The target is a DUF4431 domain-containing protein from Duganella, and the sequence used here may be a single domain of it. Its binding site combines largely hydrophobic strands with neighboring loops, helical residues and a pair of lysines.

Target sequence: MKSRLPYIAALLLAQVPTAFAGPDSCMKYEPKTVAVIGKLHRETFPGRPNFESVANGDEAETGFYLSLESPICTVGGSGADQVSFESVRKIQLVLNEKQYAFLRPKLGTKVILQGQLFSAHTGHHHADVLMRVSN

Starting binder, a nanobody (VHH): QVQLQESGGGVVGPGGSLRLACAFSGRVTSNNTMAWFRQTPGEERDFVAAIFPDPDDKSYGDFVEGRFTITRDNAKNTVNLQMNFLKPEDTADYYCAAVLRTPGGGYEFYWGQGTQVTVSS

Every structure and binding outcome described here is a computational prediction, and none comes from an experiment. Numbering runs sequentially along each chain and follows no antibody scheme.

At the start, the binder's CDR2 rests Phe52 against target Ile37, Lys110, Val111 and Ile112, and pairs Asp57 with target Lys110. In the binder's framework, Tyr60 makes a backbone hydrogen bond to target Lys106, and Asp62 lies against target Phe102. CDR3 reaches across both the target's strands and its loops.

Round 1 tests T33P in CDR1, where the threonine only grazes target Ile37 and Ile112. Computed binding goes down, so the starting design stays. Pro33 settles against target Ile112, and the binder shifts: its Phe47 meets target Phe102 and its Ser59 hydrogen-bonds to target Lys106, but its Phe52 leaves target Ile37 and its Asp57 loses the salt bridge. Those losses may outweigh the gains.

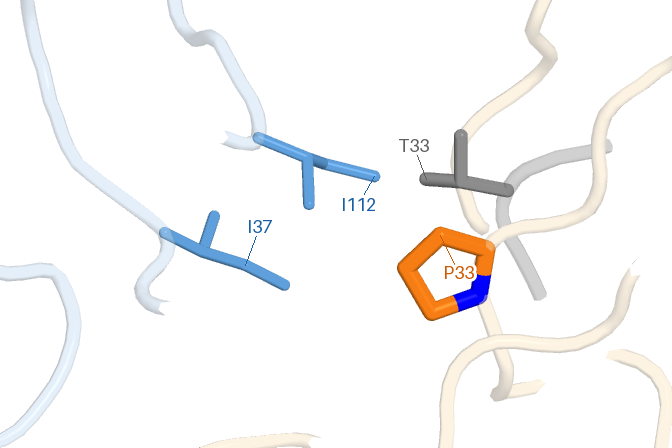
T33P is shown with the old side chain in gray, the new one in orange, and target Ile37 and Ile112 in blue. In every panel, a dashed line is a polar contact in that particular model; some don't hold up in repeat predictions, and the text doesn't count them.

Round 2 combines G106Y and F109P in CDR3. Binder Gly106 brushes target Met27, Ala35 and Ile72, while binder Phe109 lies against target Ala35, Ile112 and Gln114. The variant is predicted to bind far worse and is dropped. It has no reliable placement on the target, so its contacts cannot be read. Tyrosine may crowd the glycine's space, or proline may cost aromatic packing and bend the loop.

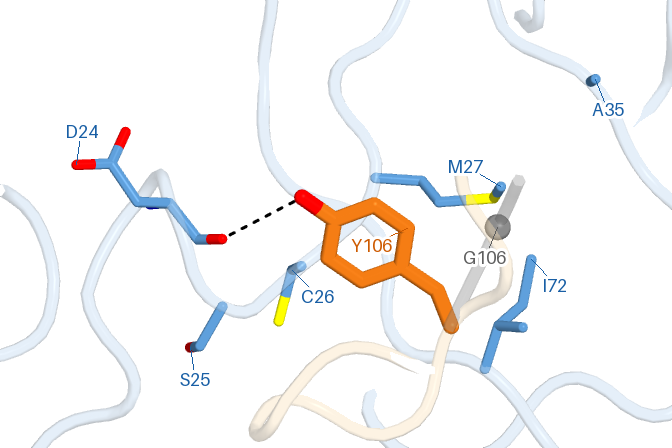
G106Y is shown with target Met27, Ala35, Ile72 and nearby residues.

Round 3 pairs T33F with G104I. Binder Thr33 sits at the edge of target Ile37 and Ile112, and Gly104 in CDR3 makes backbone-to-backbone hydrogen bonds with target Ser25 and Cys73. Computed binding falls sharply, and neither mutation is kept. The bound arrangement becomes uncertain. A branched isoleucine could obstruct the close approach of the backbones, though the bulky phenylalanine could also be responsible.

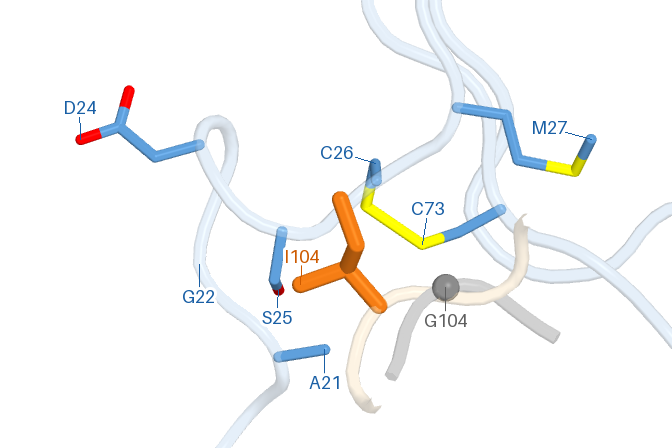
G104I is laid onto the earlier design's pose near target Ser25, Cys26, Met27 and Cys73.

In round 4, Y107S and F109N replace two CDR3 aromatics. Binder Tyr107 covers target Ala35, Val36 and Ile37 and shares a backbone hydrogen bond with that alanine; binder Phe109 contacts target Ala35, Ile112 and Gln114. The pair is predicted to be very damaging and is set aside. No dependable complex emerges, plausibly because small polar side chains cannot cover the hydrophobic strands as the rings do.

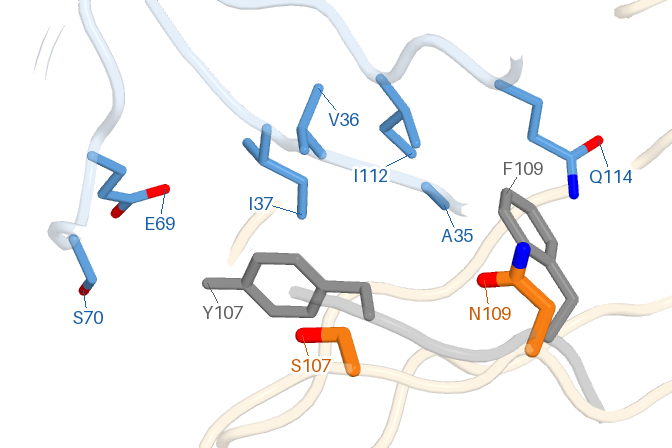
Y107S and F109N are overlaid on the earlier pose beside target Ala35, Val36, Ile37, Ile112 and Gln114.

Round 5 brings T33S and R101Q. Binder Thr33 lightly touches target Ile37 and Ile112, and Arg101 in CDR3 hydrogen-bonds to target Ser70. Computed binding goes up, making this the best design so far. Ser33 keeps the light contact and Gln101 keeps the hydrogen bond, while the binder shifts and its Ser59 gains a hydrogen bond to target Lys106. That bond may help, as may shedding a positive charge near a site bearing lysines, but neither mutation can be credited alone.

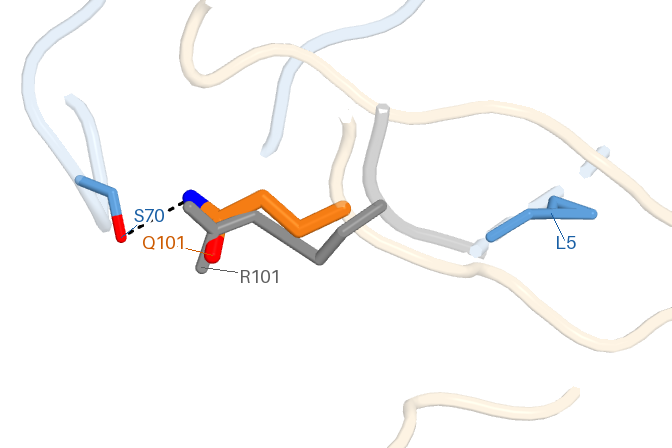
R101Q is shown with target Leu5 and Ser70.

Round 6 adds G105D to this design, at a CDR3 glycine that skims target Met27, Ser70, Pro71 and Ile72. Predicted binding is much worse, and the glycine stays. The variant cannot be placed with confidence. Since the mutation comes alone, it shows that a residue with little contact can still matter greatly. Glycine may permit a turn that other residues resist, or there may be no room for a charged group among these mostly nonpolar neighbors.

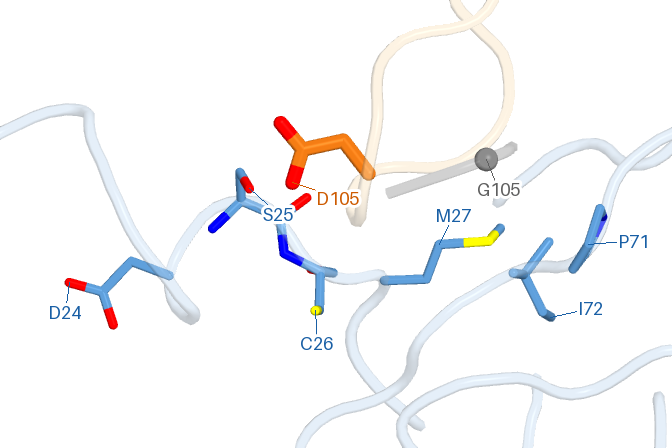
G105D is superimposed on the earlier pose near target Met27, Pro71 and Ile72.

Round 7 tests D57E in CDR2, where the aspartate forms a salt bridge with target Lys110. The mutation is predicted to be advantageous and is carried forward. Glu57 makes the same salt bridge, so the contacts do not explain the gain. Its extra methylene may simply let the charges meet with less strain.

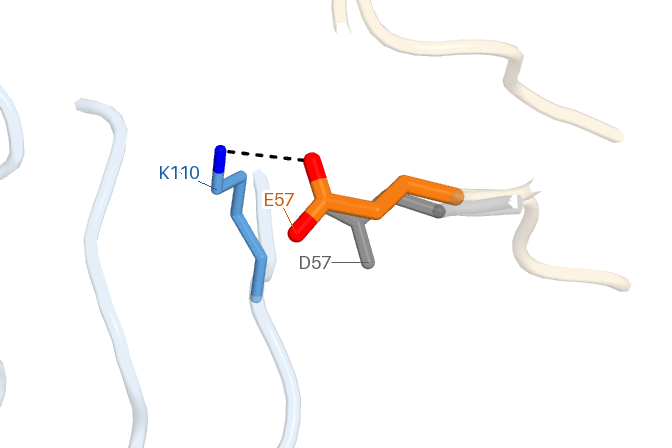
D57E is shown with target Lys110.

Round 8 joins G105N and Y107R. Binder Gly105 lies lightly against target Met27 and Ser70 through Ile72, and binder Tyr107 lines the target strand from Ala35 to Ile37. Computed binding drops steeply, and both mutations are discarded. With no trustworthy pose, the cause is open: asparagine may disturb the glycine turn, and arginine puts a charge where a ring covered nonpolar surface.

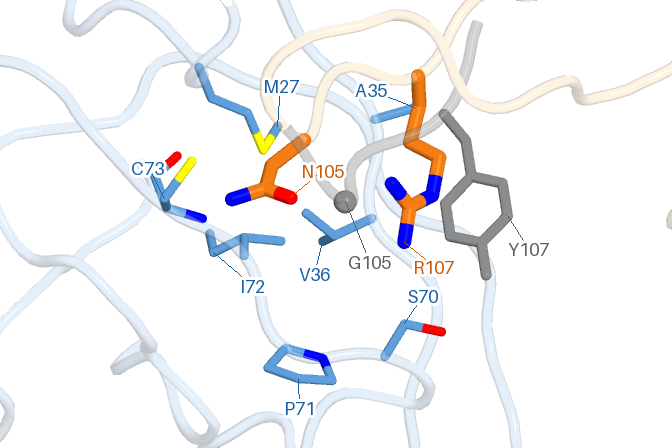
G105N and Y107R are laid onto the earlier pose with target Met27, Ala35, Val36, Pro71 and Ile72.

Round 9 makes three mutations, F52I, P103H and G105Y. Binder Phe52 rests on target Ile37 and Lys110 through Ile112. In CDR3, Pro103 just reaches target Ser25, and Gly105 skims the target's loops. This variant is predicted to bind far worse than the best design so far, which is retained. Its position on the target is unresolved. Lost aromatic packing, a reshaped CDR3 or both could account for the result.

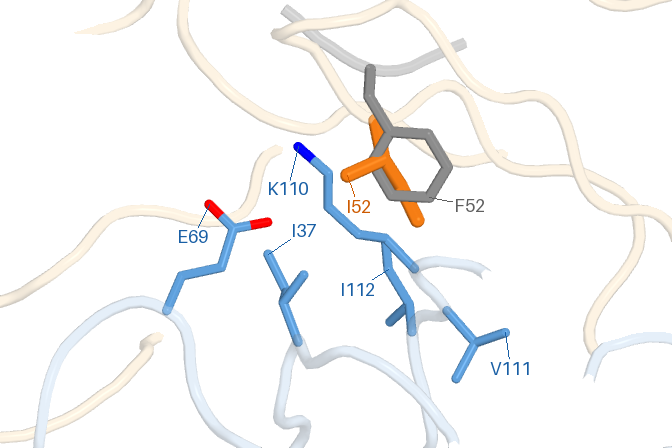
F52I is shown among target Ile37, Glu69, Lys110, Val111 and Ile112.

Round 10 tries F52L, V99K and G106I. Binder Phe52 covers the patch around target Ile37 and Ile112, which Val99 in CDR3 only grazes, and binder Gly106 brushes target Met27, Ala35 and Ile72. Computed binding goes down a long way, and the set is dropped. No convincing complex forms in the prediction. Leucine may fit less well than the ring, lysine brings charge to a hydrophobic patch, and isoleucine may crowd the loop.

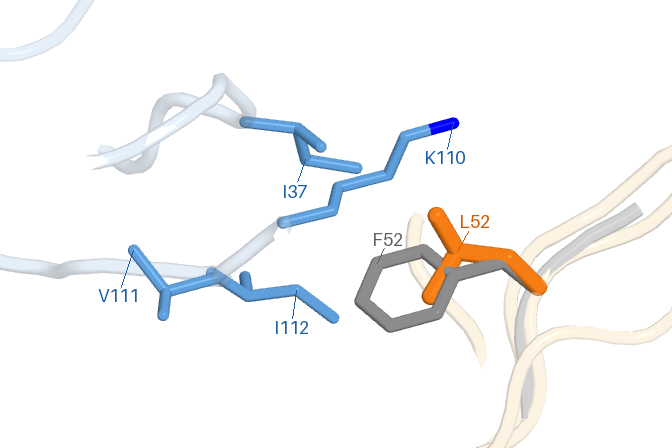
F52L is overlaid on the earlier pose against target Ile37, Lys110, Val111 and Ile112.

Round 11 returns to CDR1 with S33P, where the serine makes faint contact with target Ile37 and Ile112. The mutation is predicted to be strongly damaging, so serine remains. Pro33 touches the same residues just as faintly, the binder shifts, and its Val99 gains packing against target Ile112. These contacts do not explain the loss. Proline has now fared worse than both threonine and serine, which suggests that its rigid backbone or missing amide hydrogen suits this position poorly.

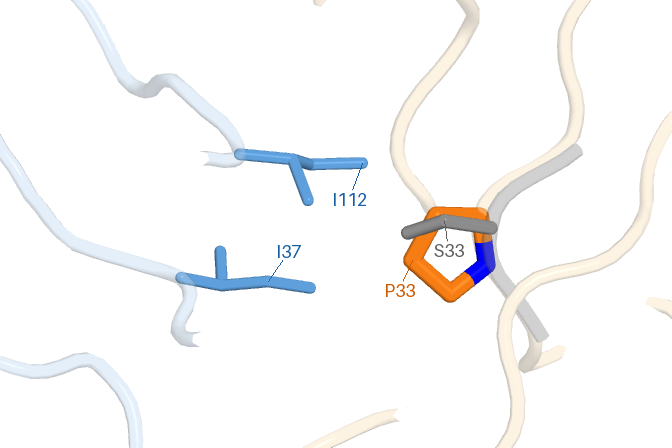
S33P is shown beside target Ile37 and Ile112.

Round 12 alters two CDR3 neighbors with G106V and Y107N. Gly106 has glancing contact with target Met27, Ala35 and Ile72, while Tyr107 lies along target Ala35 through Ile37. Predicted binding is far worse, and the pair is left behind. The variant has no well-defined pose. Valine may distort the backbone next to the hydrogen bond with target Ala35, and asparagine offers much less packing surface than tyrosine.

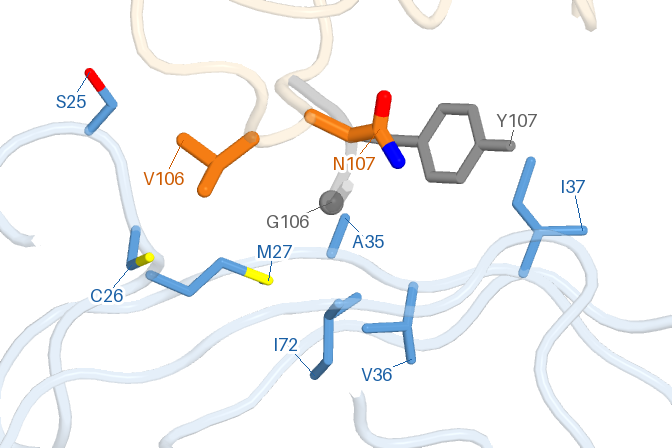
G106V and Y107N are superimposed on the earlier pose near target Met27, Ala35, Val36, Ile37 and Ile72.

Round 13 combines F52T and G106E. Binder Phe52 sits against target Ile37 and Lys110 through Ile112, and binder Gly106 borders target Met27, Ala35 and Ile72. Computed binding falls heavily, leaving the best design so far unchanged. The new contacts are too uncertain to interpret. Threonine may leave the hydrophobic patch uncovered, and glutamate may be hard to accommodate among nonpolar residues.

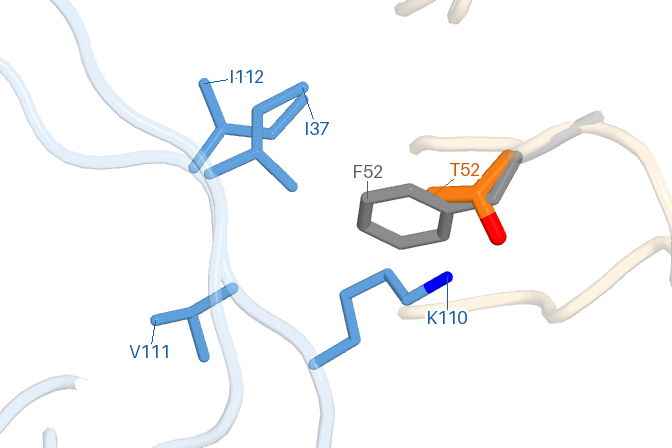
F52T is laid onto the earlier pose with target Ile37, Lys110, Val111 and Ile112.

Round 14 introduces N32D in CDR1 with D56S and S59E in CDR2. Binder Asn32 and Asp56 have no consistent contact with the target, while binder Ser59 hydrogen-bonds to target Lys106. The variant is predicted to bind better and becomes the best design so far. Glu59 forms a salt bridge with target Lys106, packs against that lysine and target Val111, and hydrogen-bonds to the backbone of target Ile112. Elsewhere, binder Val99 now packs against target Ile112, and binder Phe109 loses its packing with target Ala35 and Ile112. Binder Asp32 and Ser56 still make no steady contact, so the longer, charged glutamate is the likeliest contributor, although it is not tested alone.

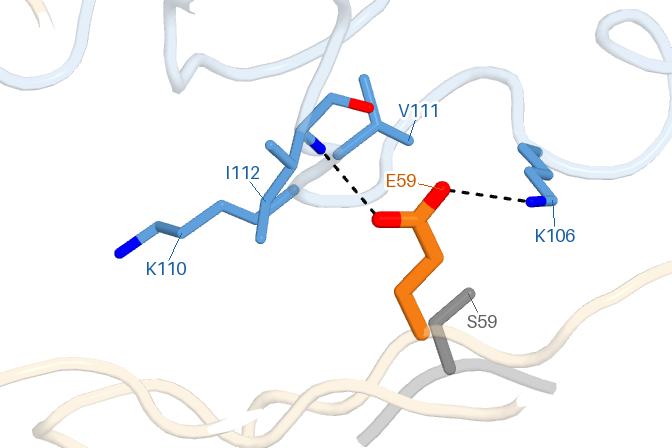
S59E is shown with target Lys106, Lys110, Val111 and Ile112.

Round 15 tests Y107S by itself, replacing the CDR3 tyrosine that covers target Ala35, Val36 and Ile37 and bonds to the alanine's backbone. Computed binding goes down sharply, and tyrosine is kept. No reliable pose remains. Serine could in principle make the same backbone hydrogen bond, so the loss points to the ring, which probably both buries the strand and steadies the loop. That reading also fits the earlier variants carrying serine, arginine or asparagine here.

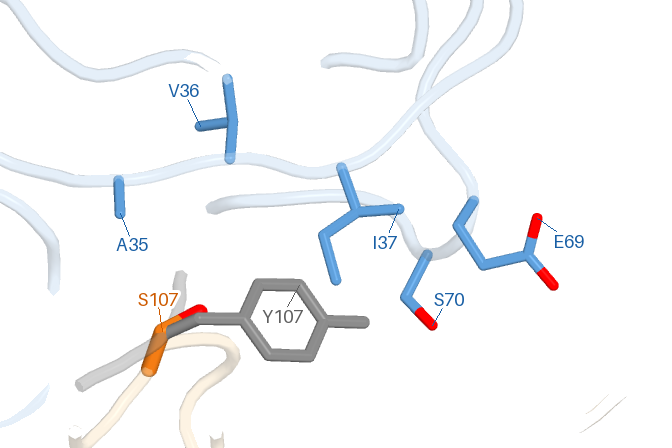
Y107S is overlaid on the earlier pose beside target Ala35, Val36, Ile37, Glu69 and Ser70.

Round 16 applies F52Y, K58F and G104Y. In CDR2, Phe52 contacts target Ile37 and Lys110 through Ile112, and Lys58 has no steady partner on the target; in CDR3, Gly104 bonds to the backbone of target Ser25 and Cys73. The combination is predicted to be severely damaging and is not adopted. Its binding geometry is uncertain. A tyrosine in place of the glycine could push the backbones apart, though the other two mutations may contribute.

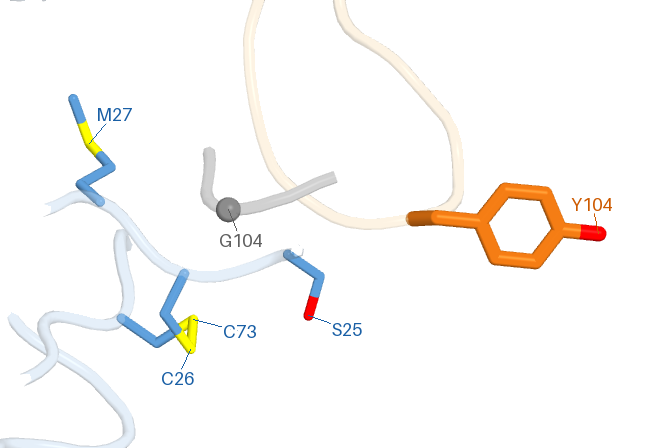
G104Y is superimposed on the earlier pose near target Ser25, Cys26, Met27 and Cys73.

The best design overall is the one from round 14. It carries N32D, T33S, D56S, D57E, S59E and R101Q, and is predicted to bind far better than the starting nanobody, with a confidently modelled interface.

Final sequence: QVQLQESGGGVVGPGGSLRLACAFSGRVTSNDSMAWFRQTPGEERDFVAAIFPDPSEKEYGDFVEGRFTITRDNAKNTVNLQMNFLKPEDTADYYCAAVLQTPGGGYEFYWGQGTQVTVSS

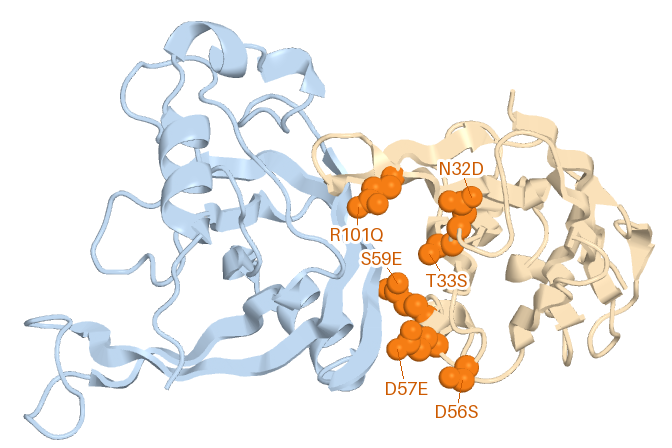
The whole final complex is shown with the target in pale blue, the binder in pale orange, and the side chains that differ from the start as orange spheres.

Against this target, the predictions favor a binder that covers the hydrophobic strands and offers acidic side chains to the lysines. Binder Tyr107, on target Ala35 through Ile37, has the clearest case for an aromatic ring. Binder Phe52, on target Ile37 and Lys110 through Ile112, also appears worth keeping, as does binder Phe109 on target Gln114, though both are only ever replaced alongside other mutations. Glutamates at binder positions 57 and 59 suit target Lys110 and Lys106, respectively. Supporting contacts come from binder Val99 on target Ile112, a polar Gln101 at target Ser70, and framework Tyr60 and Asp62 at target Lys106 and Phe102.

The predictions also favor keeping the glycines at binder positions 104 to 106, where CDR3 approaches the backbone of target Ser25 and Cys73. Every variant that replaces one is predicted to bind far worse, although only G105D is tested alone. The changes to avoid are added bulk or charge in that glycine run, small or charged replacements for the interface aromatics, and proline at binder position 33, where the best design has a small, polar serine.